# Tuning a minibinder against a Brachybacterium oxidoreductase

The starting design was an 82-residue, three-helix minibinder that lay across a patch of strands and loops on an oxidoreductase from Brachybacterium.

Target sequence: MPSASAASRERTKQLFASFPTGVAVLAAQDAQGRWAMPMSTFTVGISLDPPLVSAAFTRSSRTWPHLRSAARIGVSLLGEDQHAVLRRLGGADRAARWEGLEPIVLEGSALVLPGAAAWMLTSLEAVHPAGDHELALLRVLDHGLHAAPRPMIYHRSGLYGRGADLEGPASGS

Starting binder: MSRGLTREEEEEELRRIAKRLYREFLRKYGGRLSKAELKELRREVKGYADFLAQMIYTVREFERKIERFLRWFLRKVEEAKR

A model of the two together, with the target as the first chain:
Amino acid sequence: MPSASAASRERTKQLFASFPTGVAVLAAQDAQGRWAMPMSTFTVGISLDPPLVSAAFTRSSRTWPHLRSAARIGVSLLGEDQHAVLRRLGGADRAARWEGLEPIVLEGSALVLPGAAAWMLTSLEAVHPAGDHELALLRVLDHGLHAAPRPMIYHRSGLYGRGADLEGPASGS
Amino acid sequence: MSRGLTREEEEEELRRIAKRLYREFLRKYGGRLSKAELKELRREVKGYADFLAQMIYTVREFERKIERFLRWFLRKVEEAKR
């Protein structure tokens, strides 16, 4: 019997991508090396008190076990000028991924990236099963906001910068 | 815009504050660190301070973060020697 409710995986991805998000990089270092996971499956405001954010990791991720076991995880909310970071972190050569990135070491050996629009120092609060993913709740222990943030936007599988303010001055001002 | 300091000047002032805190830390605790550890600390605290200087903090908040980082680094190094 065919499943009438089964959407193609591609149509489901298109649906999810229609919701614009920022892009986060979760990172830490340990005795085995430096570990980073860029993602759009990152959500702020899961709780204000305590301050919780969430991140979803595929169960097959080779990076997630290292982040899961880290004492502290750094979160970088990428700026619009950081699209090259995503290419480098996604590269096939694991040794070369960090060349030229110059991560900032935080307490607990968490890592954040220069140029980020905002950063967080987090610890793992909980992990929940979520189908083919695990959903991590992360407690925010410290943070910073860039003085002039220009966030990166992920939408429909493309990367964009911040557009014009809808309530801003008229064109040509 | 009419604050008397540009953003770049304010960031440079914060970096000077971080250098002062680093020198004070070294005067009190530098003898507890090896030459290799001092080189690592100098690089890491400079990177951290430069990064924080771009963020929205009061001067006191900035100072507290630098001080906390320096203490954490010392604890990390000393625990590794046990």

All structures and binding changes described here came from a computational model, and none was measured.

On binder helix 2, Y48, F51 and L52 covered a hydrophobic surface formed by target I104, L106, V112, P114 and W119. In the following loop, M55 and Y57 met target W119, while the backbone at Q54 and I56 paired with target A147 and L145. From helix 3, K65 and R68 reached an acidic patch made of target E107 and D142.

## Trial 1: F69W

F69W was predicted to strengthen binding and became the baseline. On helix 3, the phenylalanine had only grazed target V105, L106 and E107. Tryptophan settled against L106 and hydrogen-bonded to the V105 backbone, so its larger ring and NH donor probably both helped. Binder W72 also gained contact with V105, while binder Q54 lost its hydrogen bond to target H146.

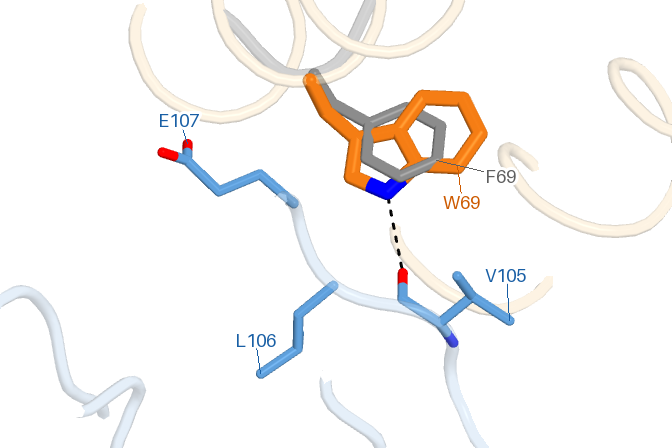
F69W beside target V105, L106 and E107, with the old side chain gray, the new one orange and target residues blue. Only one of the repeated predictions is pictured each time, with dashes for its possible hydrogen bonds; some don't hold up in repeat predictions, and the text doesn't count them.

## Trial 2: F51V/I56D/Y57F

With F51V/I56D/Y57F, the modelled interaction got much weaker. The variant could not be placed reliably, leaving only the old contacts to reason from. Valine would shrink the group lying on target I104, V112, P114 and W119, aspartate would put a charge beside A147, and phenylalanine would lack the hydrogen-bonding hydroxyl of binder Y57.

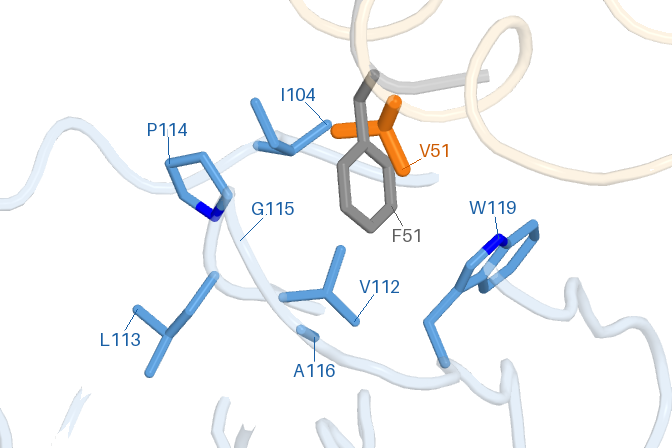
F51V, overlaid on the earlier pose, among target I104, V112, P114 and W119.

## Trial 3: I56F

The loop mutation I56F was computed to be unfavorable. The main-chain hydrogen bond to target L145 survived, but the ring did not reproduce isoleucine's contact with target A147. A compact side chain seemed to fit here better than an aromatic one.

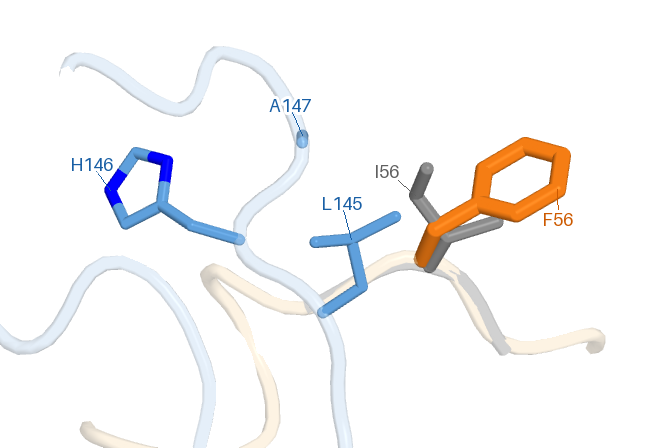
I56F alongside target L145, H146 and A147.

## Trial 4: G47N/Q54T/K65R

G47N/Q54T/K65R left predicted binding essentially unchanged and was not kept. Each new residue behaved like its predecessor: N47 skimmed target I104, T54 held the backbone bond to A147, and R65 preserved the salt bridge to D142. Binder E44 slipped away from target V105.

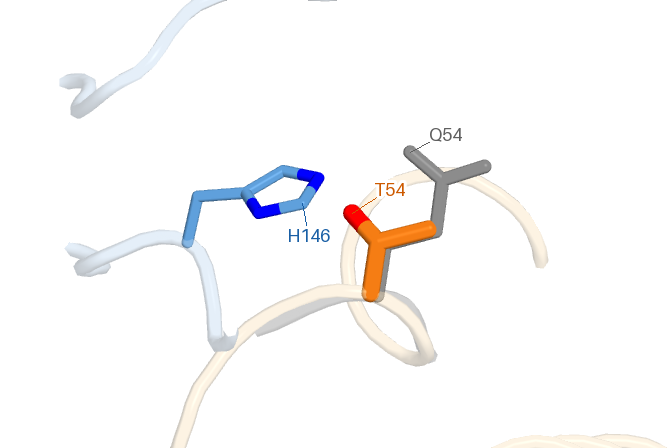
Q54T next to target H146.

## Trial 5: E44L/Q54K/M55L

The calculation strongly disfavored E44L/Q54K/M55L and gave no trustworthy binding arrangement. Binder E44 had rested on target V105, Q54 had bonded to the A147 backbone, and M55 had nestled among W119, G144, L145 and H146. Branched leucine may fit that niche less well than flexible methionine, but the three effects could not be separated.

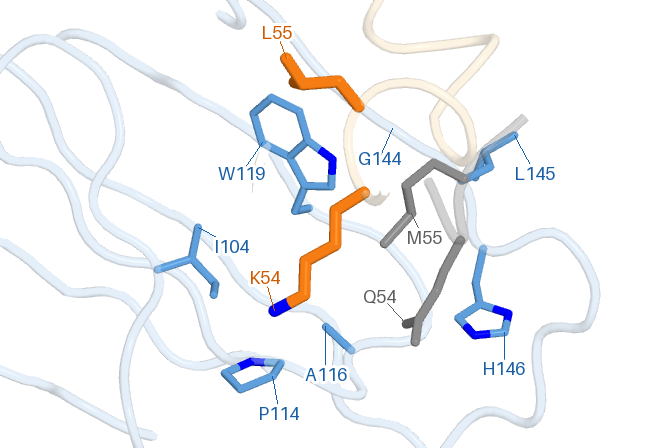
M55L and Q54K, superimposed on the earlier pose, near target P114, W119, L145 and H146.

## Trial 6: R7Y/M55D/R68M

R7Y/M55D/R68M was predicted to weaken binding greatly, and the binder's placement was uncertain. On helix 1, R7 had leaned on target A147. M55D would bring a charge against target W119, and R68M would remove the salt bridges to target E107 and D142. Either is a plausible liability.

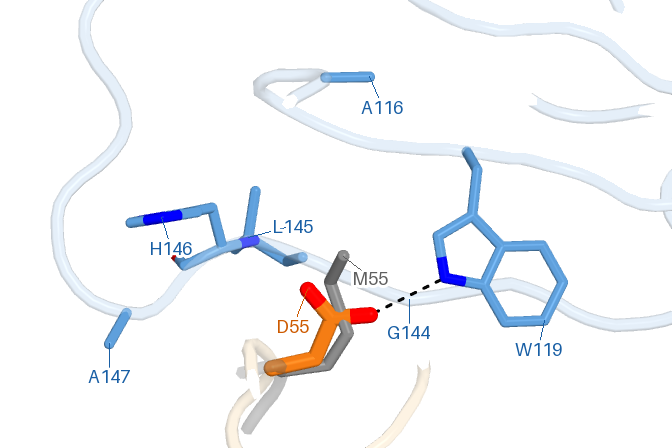
M55D with target W119, G144, L145 and H146.

## Trial 7: R68E

R68E alone made the modelled interaction far weaker. The helix 3 arginine had bridged target E107 and D142, whereas glutamate found no lasting partner and was presumably repelled by those acids. Binder Y57 also lost its hydrogen bond to target W119, suggesting that the disturbance reached the loop.

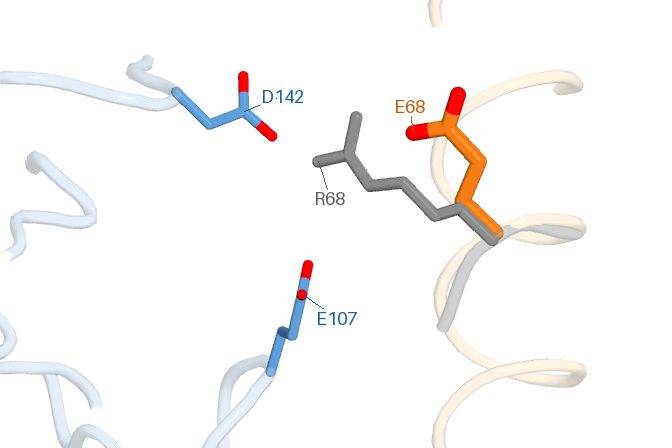
R68E with target E107 and D142.

## Trial 8: M55Q/R68N

M55Q/R68N was computed to be highly unfavorable. Q55 hydrogen-bonded to target W119 and stayed against G144 and L145, but gave up methionine's packing with W119 and H146. Short, neutral N68 only brushed target E107, and binder Y57 lost its bond to the target G144 backbone. The new hydrogen bond apparently could not repay these losses.

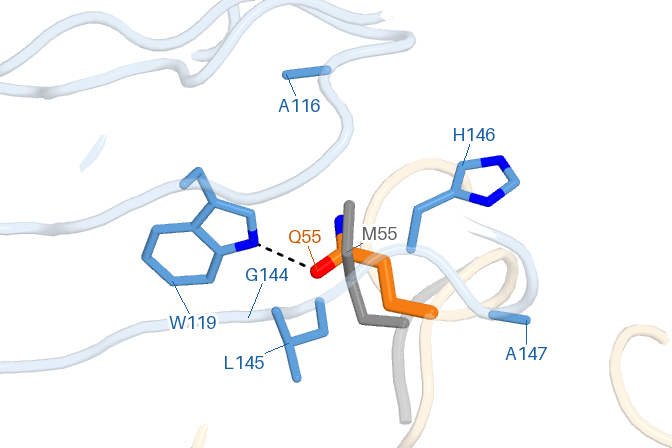
M55Q among target W119, G144, L145 and H146.

## Trial 9: E44K/F51W/M55F

Predicted binding weakened sharply with E44K/F51W/M55F. The larger rings looked acceptable locally: W51 kept the old contacts and added target L106, and F55 retained methionine's neighbors. However, K44 left target V105, binder Y57 lost its bond to the G144 backbone, and binder W72 parted from G108. The extra bulk may have shifted the binder, though the contacts did not clearly explain so large a drop.

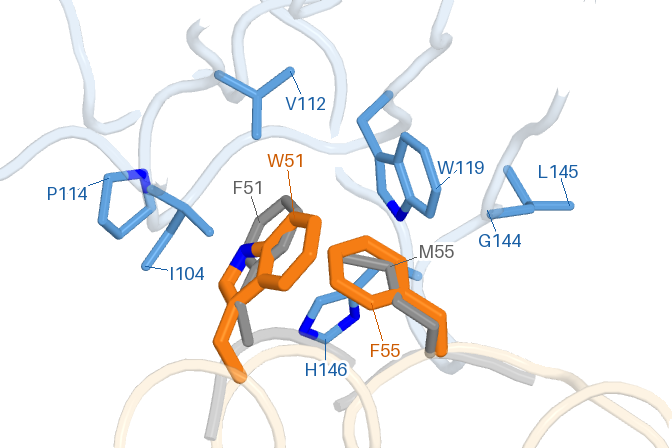
F51W and M55F with target I104, V112, P114, W119 and H146.

## Trial 10: F51Q/I56D/W69Y

F51Q/I56D/W69Y was disfavored by the calculation. Q51 traded contact with target V112 for hydrogen bonds to the L113 and G115 backbone. D56 kept its main-chain bond but lost target A147, and Y69 still bonded to target V105 while resting on it instead of L106. Elsewhere, binder Q54 regained its bond to target H146, Y57 lost its bond to W119, and W72 left G108. Again, added polar contacts seemed not to make up for lost packing.

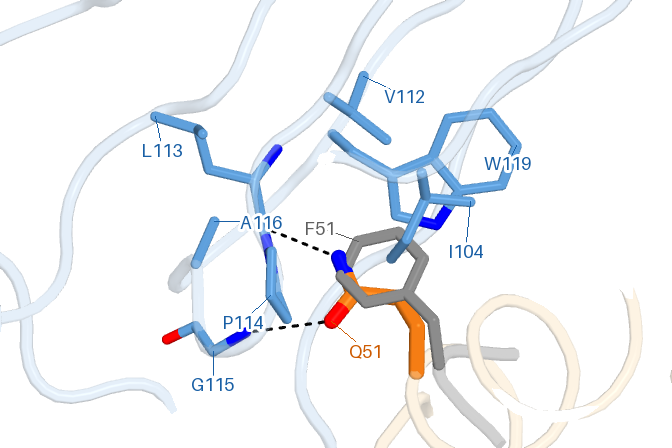
F51Q near target V112, L113, P114, G115 and W119.

## Trial 11: K28E/G47N/I56T

With K28E/G47N/I56T, the modelled interaction got stronger, and all three mutations entered the baseline. T56, β-branched like isoleucine, kept both the backbone bond to target L145 and the contact with A147. N47 on helix 2 lightly touched target E102 as well as I104, and position 28 on helix 1 had no persistent contact before or after. These small differences did not explain the gain or single out a mutation.

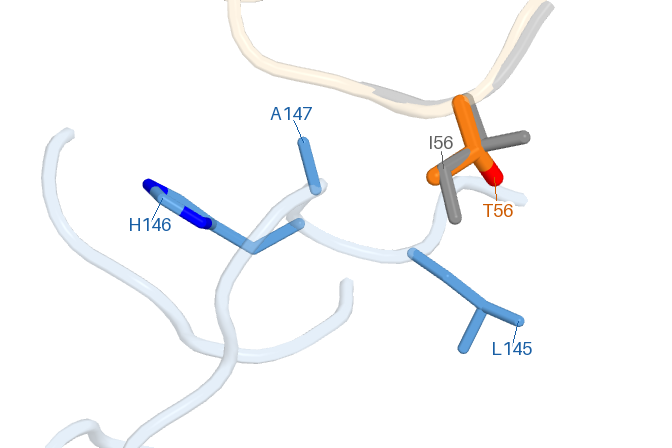
I56T beside target L145, H146 and A147.

## Trial 12: E63A

E63A was computed to be roughly neutral and was not carried forward. Neither glutamate nor alanine at this helix 3 position engaged the target consistently, so there was little at the interface to change.

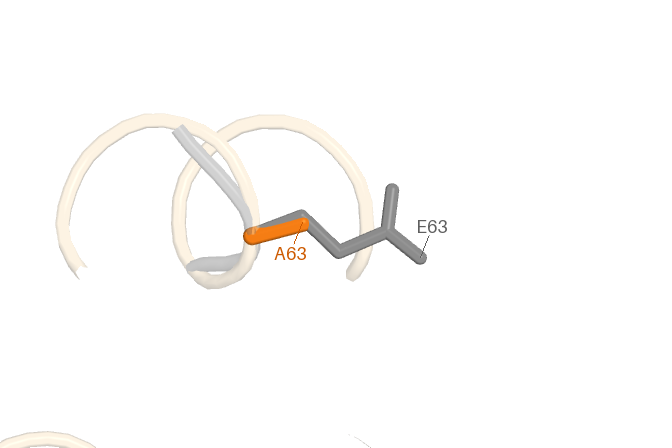
E63A, with no target residue near enough to draw.

## Trial 13: E44L/K65R

The calculation favored E44L/K65R, which joined the baseline. The partners stayed the same, with L44 against target V105 and R65 salt-bridged to target D142. Leucine is a more natural neighbor for valine than glutamate is, and arginine offers a carboxylate a broader bonding group, so either could have helped. Both had appeared in discarded combinations, in trials 4 and 5, which shows how little a group's outcome can say about each member.

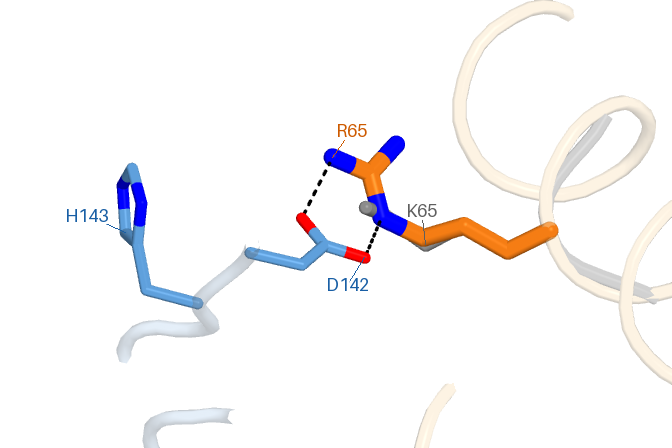
K65R near target D142 and H143.

## Trial 14: Y57E/K76R

Y57E/K76R was predicted to weaken binding severely. The loop tyrosine had lain over target G144 and hydrogen-bonded to W119 and the backbone of H143 and G144, while glutamate scarcely reached G144. Position 76 stayed at the fringe of target S109, making the lost tyrosine the likelier cause. A new bond from binder R65 to the target H143 backbone did not compensate.

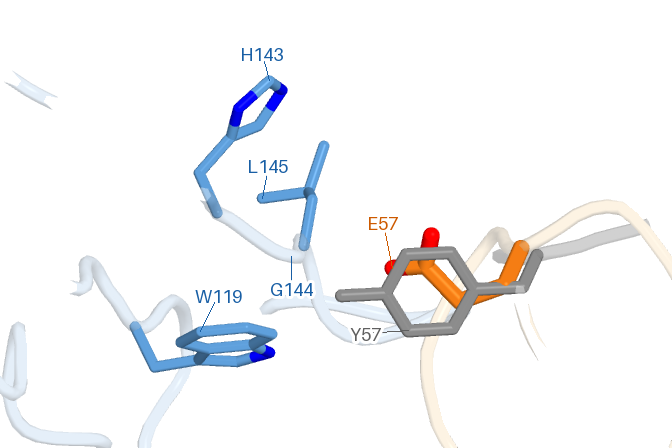
Y57E with target W119, H143, G144 and L145.

## Trial 15: Q54M/W69T

Q54M/W69T made the modelled interaction much weaker. M54 retained the backbone bond to target A147, but T69 lost both tryptophan's bond to target V105 and its contact with L106. Binder L52 also left target W119, W72 left L106, and Y57 lost its bond to the G144 backbone. Removing the large ring probably loosened the wider interface, although Q54M may have contributed.

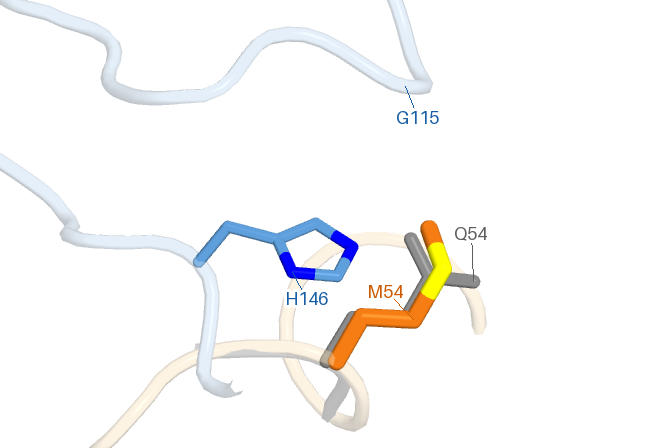
Q54M beside target G115 and H146.

## The final design and what the target wants

The best design was the baseline from trial 13, carrying K28E/E44L/G47N/I56T/K65R/F69W. It was predicted to bind far more strongly than the start, with a confidently modelled interface.

Final binder: MSRGLTREEEEEELRRIAKRLYREFLREYGGRLSKAELKELRRLVKNYADFLAQMTYTVREFERRIERWLRWFLRKVEEAKR

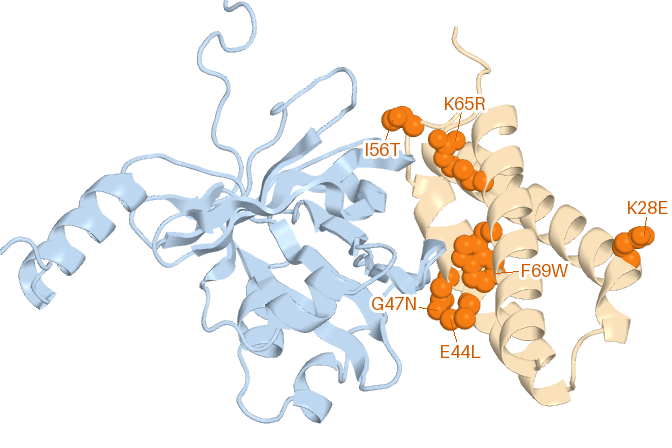
The final complex, with the target pale blue, the binder pale orange and side chains that differ from the start as orange spheres.

The predictions favor a binder that covers the target's hydrophobic surface around I104 and W119 with Y48, F51, L52 and M55, and keeps a hydrogen-bonding tyrosine at 57. Binder positions 54 and 56 pair with the target through their backbones, with a compact, β-branched side chain preferred at 56. On helix 3, the calculation favors tryptophan at 69, against target V105 and L106, and positive residues at 65 and 68, facing the E107 and D142 patch. Leucine suits position 44, although it was favored only together with R65.

The predictions argue most directly against an acid at 68 or phenylalanine at 56. Every variant that replaced F51, M55, Y57 or W69 was also disfavored, though always with other mutations present. On that evidence, it is safest to avoid trading these side chains for extra hydrogen bonds, charge or bulk.